# Shaping a nanobody against an RNA 2',3'-cyclic phosphodiesterase

The target, from Streptomycetaceae: MRLFAAVLPPPAATVELAAAVAPLHALPGADQLTWTGRAGWHFTLAFYGEVEPETLPELYTRLGRAAHRNGAFQLRLKGGGTFSNRVLWAGASGGLPPMRRLAESAAAAGRRAGVSMEQHRVYTPHLTIARNRTDIDLAPYAAALATFEGQAWRAGELSLVRSNPPQPGVPGARPRYDTLTSWPLGE

The starting nanobody: QVQLQESGGGLVQPGGSLRLSCTASESILSFDAMGWYRQISGKERELVARIFIESGKTDYSDSVKGRFTITRDNTKNTVYLQMNSLKRGDTAVYYCNAERDNDGLFRDIWGQGTQVTVSS

Predicted structure:
């Protein structure tokens, strides 16, 4: 299974983001982008890739410990950006230091469970809104999100999510995400 | 750990040519984009040339269009920067870059850099 650890925004936050994203569909080229469905909106903390079934019990145990050792924190959705003219995303503000610590704990859980993981130098929290496989410039899309700021919400859970990539060669295919389990963060 | 190894930098006279190479420690087909950035002394690092791996599309800064060409060899996991008609203003440290985003975990991978000096 293709797996990752995440923080999931609550419904109230996704309502605010949906309202901010809706006008972007009127921008030139919007129908050529692959939009992430609202139900799939997430902040990835650690990417595990393809995880073997025999590794899952240890990964579950270590993620539960990682969640227990990290306290809940406040987040809000704020602004937008792009990576490589390829990923359009919404940003976060608030409890970024505890979010980065949770991301490091989730990555360590994967490594200790025996998952082969990429090392990264900087964790940049972002919520993917769309992906671009074309020559369309994403800068106007990110600019349209620049003043967006949602209300604060409590990040109180660590979730393990299954990624189901878009089926190759199927027009209009979208990524699908299934939450396998969630652990409450410590108090 | 993905590593990027650059080679081909050096000293060259104005009007000369150099070819930079960047070899990845894994298949370059796993990346969204690869390219070259440069840092001119006293300035921020800037894009020089980029290739989007899936489409093969290339992107160049205006200052190098028509003089520089980015290419790739997927079987050698290598991208190249052919630099022709070099000018003193091209003097910089050149960095290879690879980028990918795995289900919302962005990874930005850099080489150590190679010096290019254009001087008479």
């Amino acid at each position: 299974m293709r797996l990752f650890a995440a923080v999931l925004p609550p419904p109230a936050a996704t309502v605010e983001l949906a309202a901010a994203v809706a006008p972007l569909h009127a921008l030139p080229g919007a129908d050529q982008l692959t939009w992430t469905g609202r139900a799939g909106w997430h902040f990835t903390l650690a990417f595990y890739g393809e995880v073997e079934p025999e590794t899952l019990p240890e990964l579950y145990t270590r993620l539960g410990r990682a969640a227990h050792r990290n306290g809940a924190f406040q987040l809000r959705l704020k602004g937008g950006g792009t990576f490589s003219n390829r990923v359009l995303w919404a940003g976060a503000s608030g409890g970024l230091p505890p979010m980065r610590r949770l991301a490091e704990s989730a990555a360590a859980a994967g490594r200790r469970a025996g998952v082969s993981m990429e090392q990264h130098r900087v964790y940049t929290p972002h919520l993917t809104i769309a992906r671009n496989r074309t020559d369309i410039d994403l800068a106007p899309y990110a600019a349209a999100l620049a003043t967006f700021e949602g209300q604060a919400w409590r990040a109180g859970e660590l979730s393990l999510v299954r990624s189901n990539p878009p089926q190759p060669g199927v027009p209009g295919a979208r990524p699908r995400y299934d939450t396998l389990t969630s652990w409450p963060l410590g108090e | 750990q993905v590593q990027l190894q650059e080679s081909g930098g050096g000293l060259v006279q104005p009007g000369g040519s150099l070819r930079l190479s960047c070899t990845a420690s894994e298949s370059i087909l796993s990346f969204d984009a690869m390219g070259w950035y440069r840092q001119i002394s006293g300035k921020e690092r800037e894009l020089v040339a980029r290739i989007f791996i899936e489409s093969g599309k290339t992107d160049y800064s205006d200052s190098v269009k028509g003089r520089f060409t980015i290419t790739r060899d997927n079987t050698k996991n290598t991208v190249y920067l052919q630099m022709n008609s070099l000018k003193r203003g091209d003097t910089a440290v050149y960095y290879c870059n690879a980028e990918r985003d795995n289900d919302g975990l962005f990874r930005d991978i850099w080489g150590q850099g190679t010096q290019v000096t254009v001087s008479s």

The site spans target strands bearing Arg2, Phe47, Phe83, Arg86 and Arg131, and loops around Glu118 and Arg133. Numbering is sequential along each chain, not by an antibody scheme. Edited residues belong to the binder, and their partners to the target.

Every structure and binding effect here is computed, not measured. Each variant is built on, and compared with, the best design so far, called the current lead.

## Along CDR3

In CDR3, Glu99 hydrogen-bonds to Ser84, and Arg107 to the Gln119 backbone. What do Glu99Asn and Arg107Ser do?

Result: The pair is predicted to be highly advantageous and becomes the current lead. The binder repositions, with Asn99 hydrogen-bonding to Arg86 and Ser107 to Glu118. Shorter polar side chains may let the loop settle better.

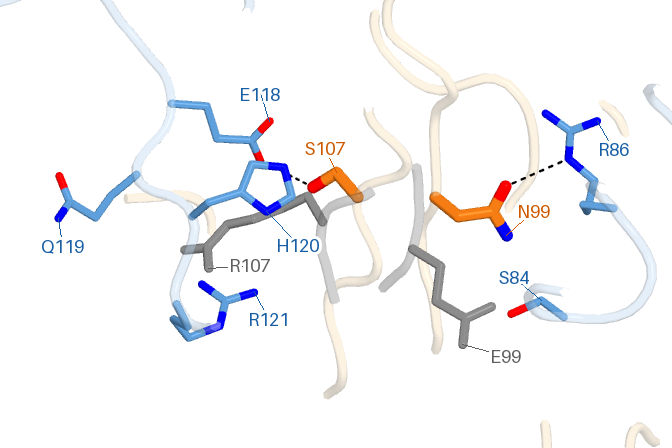
Glu99Asn and Arg107Ser near target Ser84, Arg86 and Glu118, with old side chains gray, new ones orange and target residues blue. Each close-up shows one of several predicted models, with close polar atoms joined by dashes; the text counts only contacts that most of the models share.

Leu105 rests against Thr44, Ala46, Phe47, His120 and Tyr123, while Ile109 grazes Glu118. How do Leu105Phe and Ile109Tyr fare?

Result: They are predicted to be helpful and are carried forward. Phe105 lies against Phe47, Glu118 and His120, and Tyr109 hydrogen-bonds to Glu118. Both rings plausibly grip the Glu118 loop.

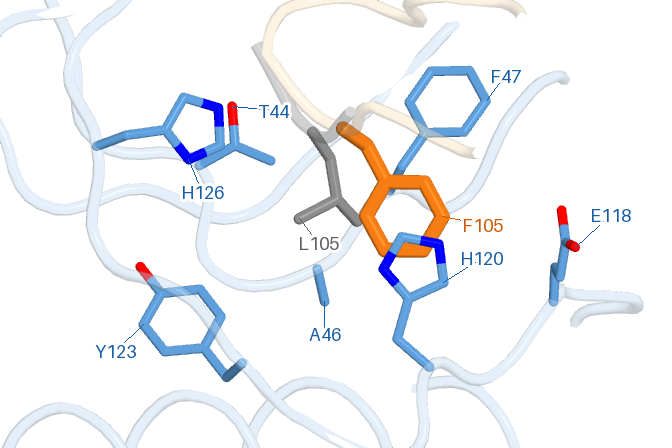
Leu105Phe among target Phe47, Glu118 and His120.

Next to Phe105, Phe106 covers Phe83, Ser84, Arg86 and Val87. What follows from Phe105Leu with Phe106Tyr?

Result: This variant is predicted to be very damaging. The binder shifts, Leu105 leaves Glu118 and His120, and Tyr106 keeps only Phe83. Losing the ring at 105 may unseat its neighbor too.

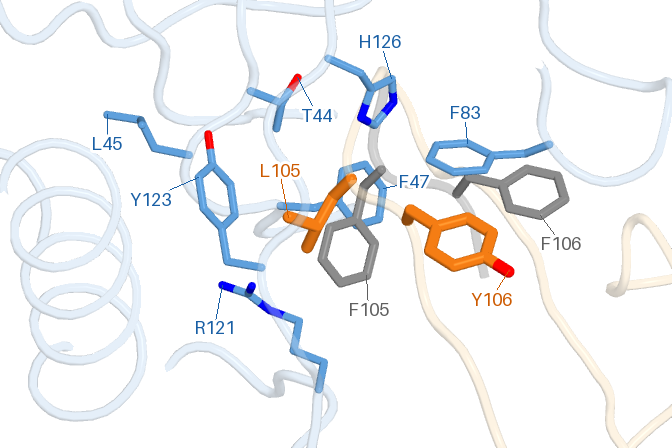
Phe105Leu and Phe106Tyr near target Phe47, Phe83 and Tyr123.

Arg100 pairs with Glu118, Asp103 with Arg2, and Gly104's backbone bonds to His126. What about Arg100Lys, Asp103Leu and Gly104Asn?

Result: The trio is predicted to be severely harmful. No reliable complex emerges, so contacts cannot explain the loss.

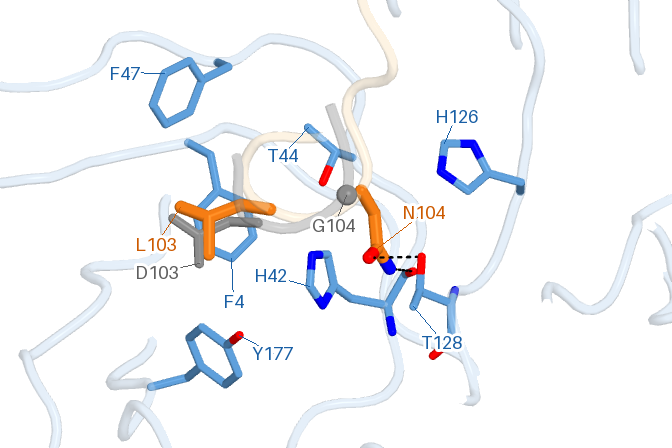
Asp103Leu and Gly104Asn with target His42, Thr44 and His126.

Asp103 also hydrogen-bonds to Ser163 and Tyr177, and Phe105 bridges Phe47 and the Glu118 loop. How does Asp103Leu do alongside Phe105Tyr?

Result: The combination is predicted to be strongly damaging. Leu103 fills the same pocket but cannot replace the salt bridge or side-chain hydrogen bonds, and Tyr105 lets go of Glu118 and His120. Either loss could be responsible.

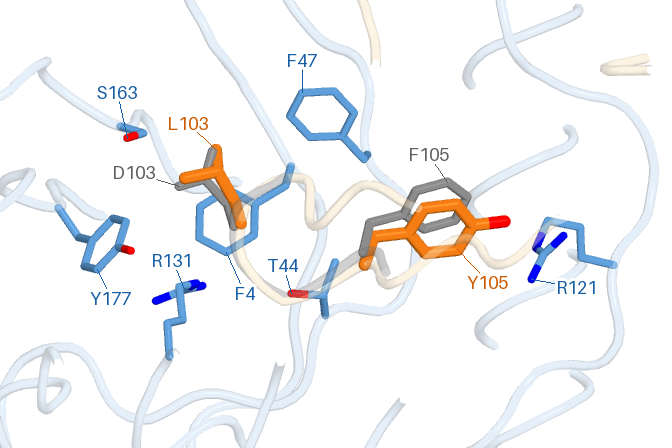
Asp103Leu and Phe105Tyr near target Phe47, Ser163 and Tyr177.

## CDR2 and CDR3 across the arginine-rich face

Arg50 in CDR2 bonds to the Ser84 backbone, Asp101 pairs with Arg131, and Phe105 touches Phe47, Glu118 and His120. What do Arg50Glu, Asp101Leu and Phe105His bring?

Result: They are predicted to be very harmful. Glu50 pairs with Arg86, but binder Asp32 and Asn99 lose their bonds to it. Leu101 gives up the Arg131 salt bridge, and His105 leaves Glu118. The new pairing apparently cannot cover these losses.

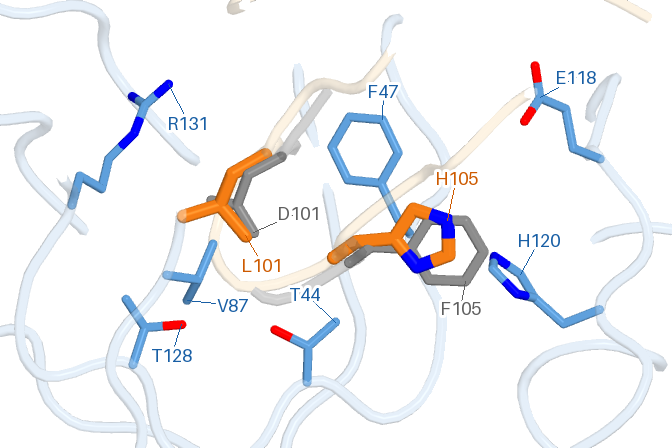
Asp101Leu and Phe105His near target Phe47, His120 and Arg131.

Phe52 in CDR2 leans on Arg86, Arg133 and Thr134, and Gly104 meets His126. What if Phe52His joins Gly104His?

Result: The change is predicted to be severely damaging, and the binder finds no dependable placement. Crowding at 104 is possible, though no contacts confirm it.

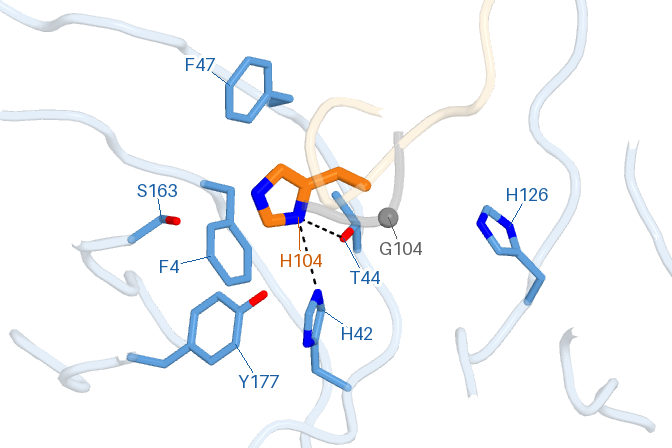
Gly104His with target Thr44, Phe47 and His126.

In the current lead, Ser107 hydrogen-bonds to His120, and Phe52 lies on the Arg133 loop. Where do Phe52Ser and Ser107Asp take it?

Result: Together they are predicted to be highly harmful. Ser52 makes no lasting contact, and Asp107 sits near Glu118, where the two negative charges probably repel.

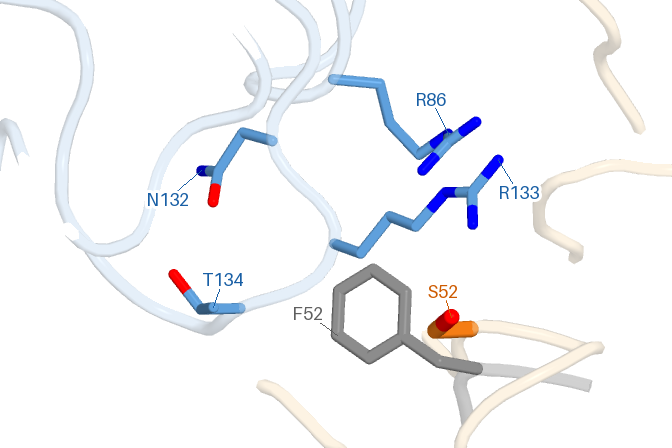
Phe52Ser beside target Arg86, Arg133 and Thr134.

Asp101 touches Val87 and Arg131, while Asn102 bonds to Arg2 and rests on Phe47. What comes of Asp101Pro and Asn102Tyr?

Result: This pair is predicted to be very damaging, with no trustworthy binding arrangement. Proline removes a charge and restricts the backbone, which might distort the loop.

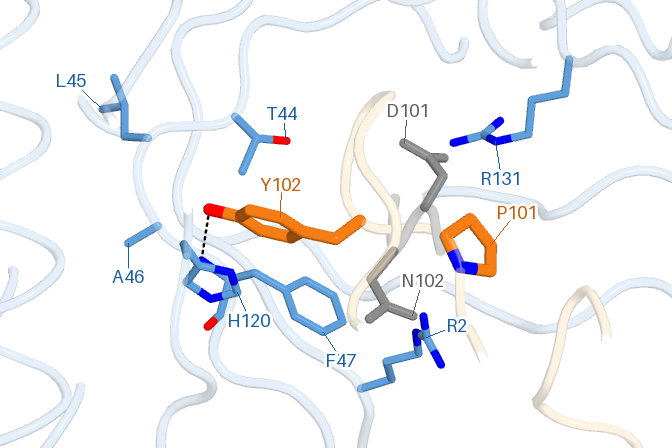
Asp101Pro and Asn102Tyr with target Arg2, Phe47 and Arg131.

Phe106 spans the Phe83 to Val87 patch and bonds through its backbone to His120, whereas Asp108 only brushes Ser84. How do Phe106Leu and Asp108Glu compare?

Result: The variant is predicted to be strongly harmful. Leu106 reaches only Phe83, and Glu108 holds nothing consistently. The patch seems to need a broad ring.

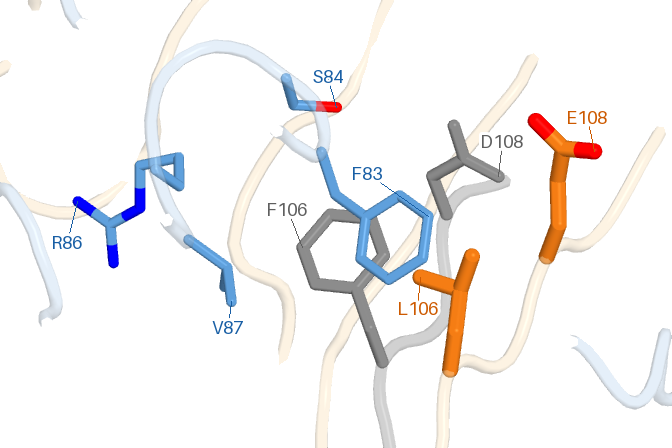
Phe106Leu and Asp108Glu near target Phe83, Ser84 and Val87.

Asp59 in CDR2 sits against the similarly charged Asp135, and Phe52 touches Arg86, Arg133 and Thr134. What is the effect of Phe52Ala with Asp59Tyr?

Result: The swap is predicted to be tolerated, with no clear gain, so the current lead stays. Ala52 loses contact, but Tyr59 lies on Thr134 and Asp135, and binder Arg50 pairs with Asp135. New packing and reduced repulsion may offset the missing ring.

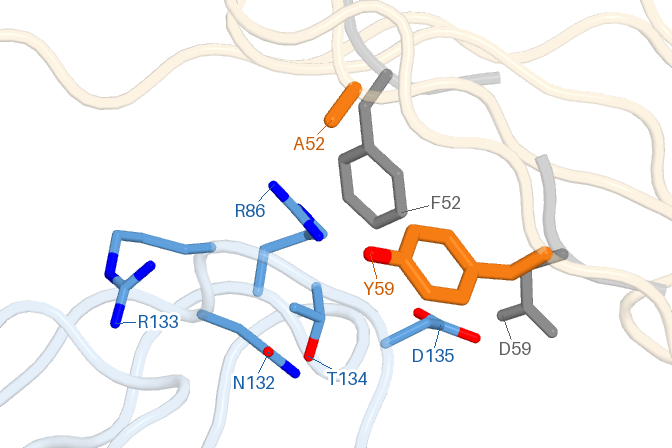
Phe52Ala and Asp59Tyr near target Arg133, Thr134 and Asp135.

Phe52 has two target arginines beside it, and Asp108 skims Ser84. What happens with Phe52Asp and Asp108Tyr?

Result: They are predicted to be harmful. Asp52 forms salt bridges with Arg86 and Arg133, yet binder Asp32 and Asn99 lose theirs or their hydrogen bond to Arg86, and Tyr108 finds no stable partner. The added charge may merely compete for an arginine already engaged.

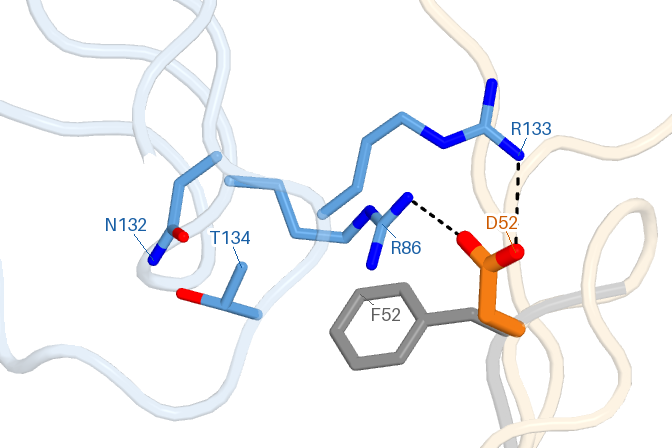
Phe52Asp beside target Arg86 and Arg133.

## The CDR3 tip and the surrounding loops

Gly104 bonds to His126, and Ser107 to His120. How does the binder respond to Gly104Tyr and Ser107Thr?

Result: The pair is predicted to be severely damaging. No convincing complex forms, leaving the cause open, although tyrosine demands far more room than glycine.

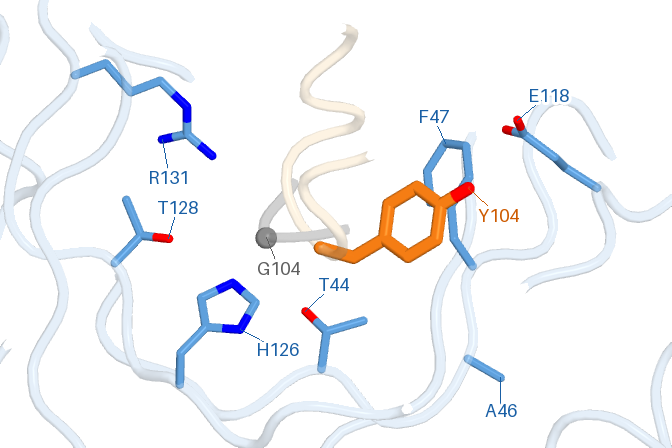
Gly104Tyr with target Thr44, His126 and Thr128.

Tyr109 both touches and hydrogen-bonds to Glu118, while Gly104 binds through its backbone alone. What do Gly104Ser and Tyr109Gly yield?

Result: This variant is predicted to be very harmful, and its placement is unresolved. Removing the tyrosine may contribute, but the edits cannot be separated.

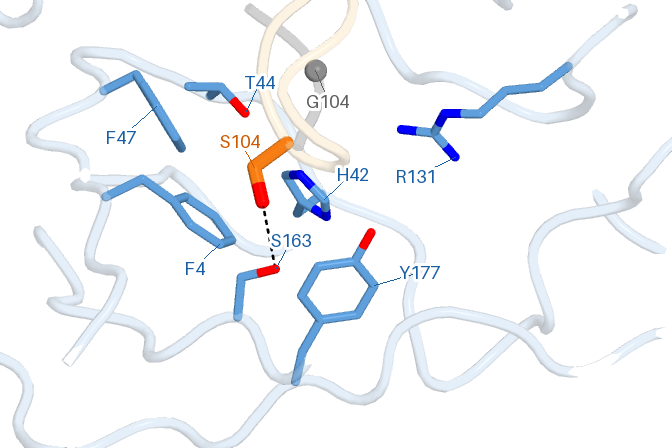
Gly104Ser with target His42, Thr44 and Phe47.

Asp32 in CDR1 pairs with Arg86, Ser55 in CDR2 has no regular partner, and Phe106 covers the Phe83 patch. What about Asp32Ile, Ser55Thr and Phe106Tyr?

Result: The three are predicted to be advantageous and form the new current lead. Ile32 rests on Arg86, and Thr55 touches Arg133 and Thr134 and bonds to the Arg133 backbone. With Phe105 present, Tyr106 retains Phe83, Arg86 and Val87. Binder Arg50 also pairs with Asp135. A firmer hold on the Arg133 loop may explain the gain, though no edit is tested alone.

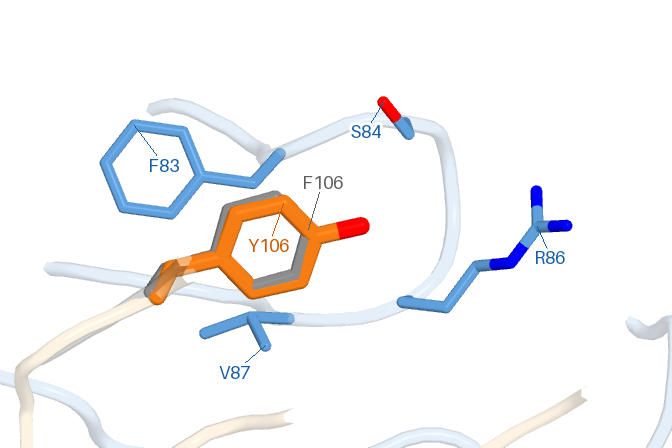
Phe106Tyr against target Phe83, Arg86 and Val87.

Asn102 hydrogen-bonds to Arg2, and Gly104 to His126. How do Asn102Tyr and Gly104Ser play out?

Result: They are predicted to be damaging. Tyr102 touches Arg2 and Phe47 but loses the hydrogen bond. Ser104 fits and adds bonds to Thr128, so the cost may come from position 102 or from loop strain.

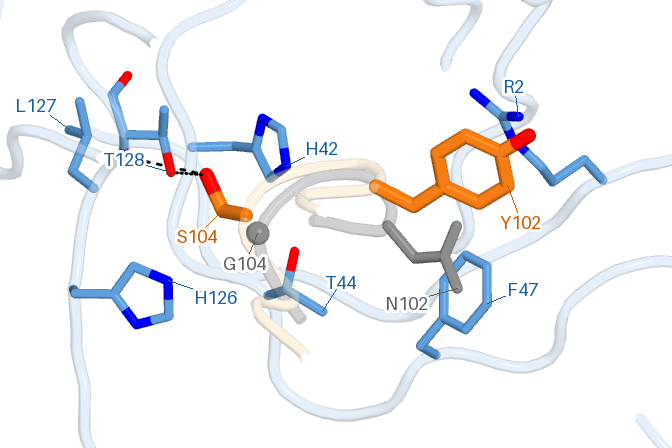
Asn102Tyr and Gly104Ser near target Arg2, His126 and Thr128.

Phe52 now runs along Asn132 to Asp135, and Asp103 holds Arg2, Ser163 and Tyr177. What do Phe52His and Asp103Met do?

Result: The combination is predicted to be highly harmful. His52 stays on the loop and adds hydrogen bonds. Met103, like leucine, occupies the pocket without aspartate's polar side-chain bonds, the likelier cause.

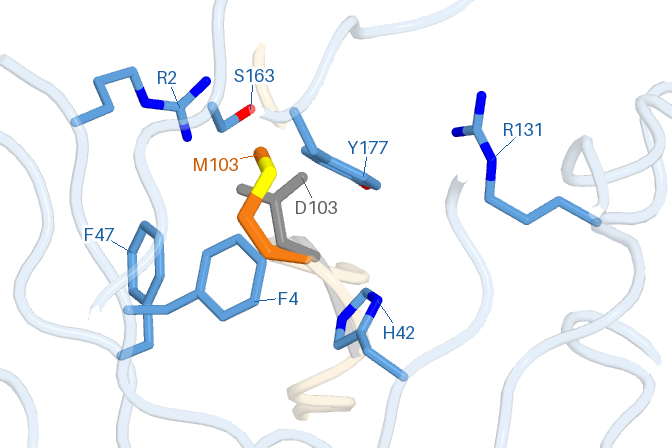
Asp103Met among target Arg2, Ser163 and Tyr177.

Gly104 still meets His126, and Tyr109 Glu118. What follows from Gly104Tyr with Tyr109Arg?

Result: This pair is predicted to be strongly damaging. Arginine could in principle pair with Glu118, but no credible complex appears, as with the other large residues tried at 104.

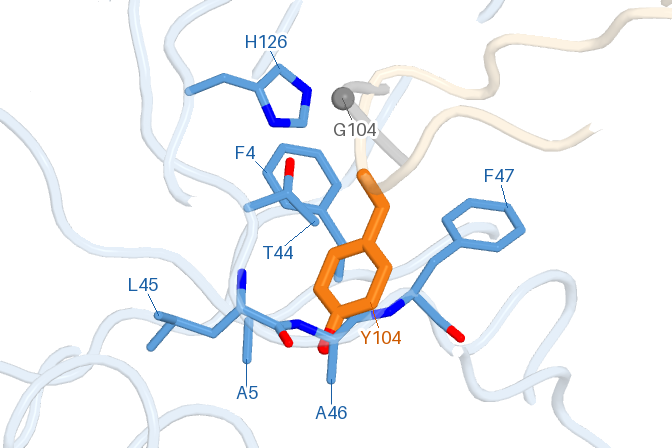
Gly104Tyr, laid onto the earlier design's pose, near target Thr44, Phe47 and His126.

## The whole interface

The best design carries Asp32Ile, Ser55Thr, Glu99Asn, Leu105Phe, Phe106Tyr, Arg107Ser and Ile109Tyr. It is predicted to be far better than the start, with a confidently modelled interface.

Its sequence: QVQLQESGGGLVQPGGSLRLSCTASESILSFIAMGWYRQISGKERELVARIFIETGKTDYSDSVKGRFTITRDNTKNTVYLQMNSLKRGDTAVYYCNANRDNDGFYSDYWGQGTQVTVSS

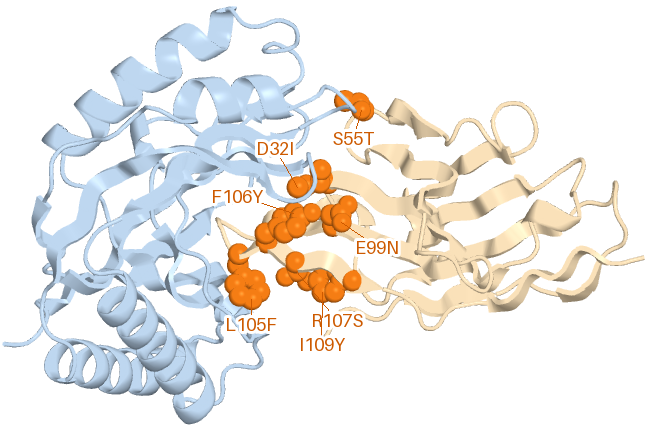
The final complex, with the target pale blue, the binder pale orange and side chains that differ from the start as orange spheres.

The predictions favor a CDR3 anchored by Asp103 against target Arg2, Ser163 and Tyr177, with Asp101 facing Arg131, Asn102 bonding to Arg2 and glycine at 104. They favor phenylalanine at 105 between Phe47 and His120, and an aromatic ring at 106 over Phe83. Target Glu118 suits binder Arg100, Ser107 and Tyr109, and target Arg86 suits Asn99 and Ile32. Along the Arg133 loop, Phe52 and Thr55 supply packing, although Phe52 appears replaceable when Tyr59 is present.

Because edits came in groups, the cautions are inferences. The predictions argue against hydrophobic replacements at 101 or 103, bulk at 104, leucine at 105 or 106, and negative charge near Glu118. Extra acids aimed at Arg86 also warrant care, since their salt bridges came at the expense of existing bonds.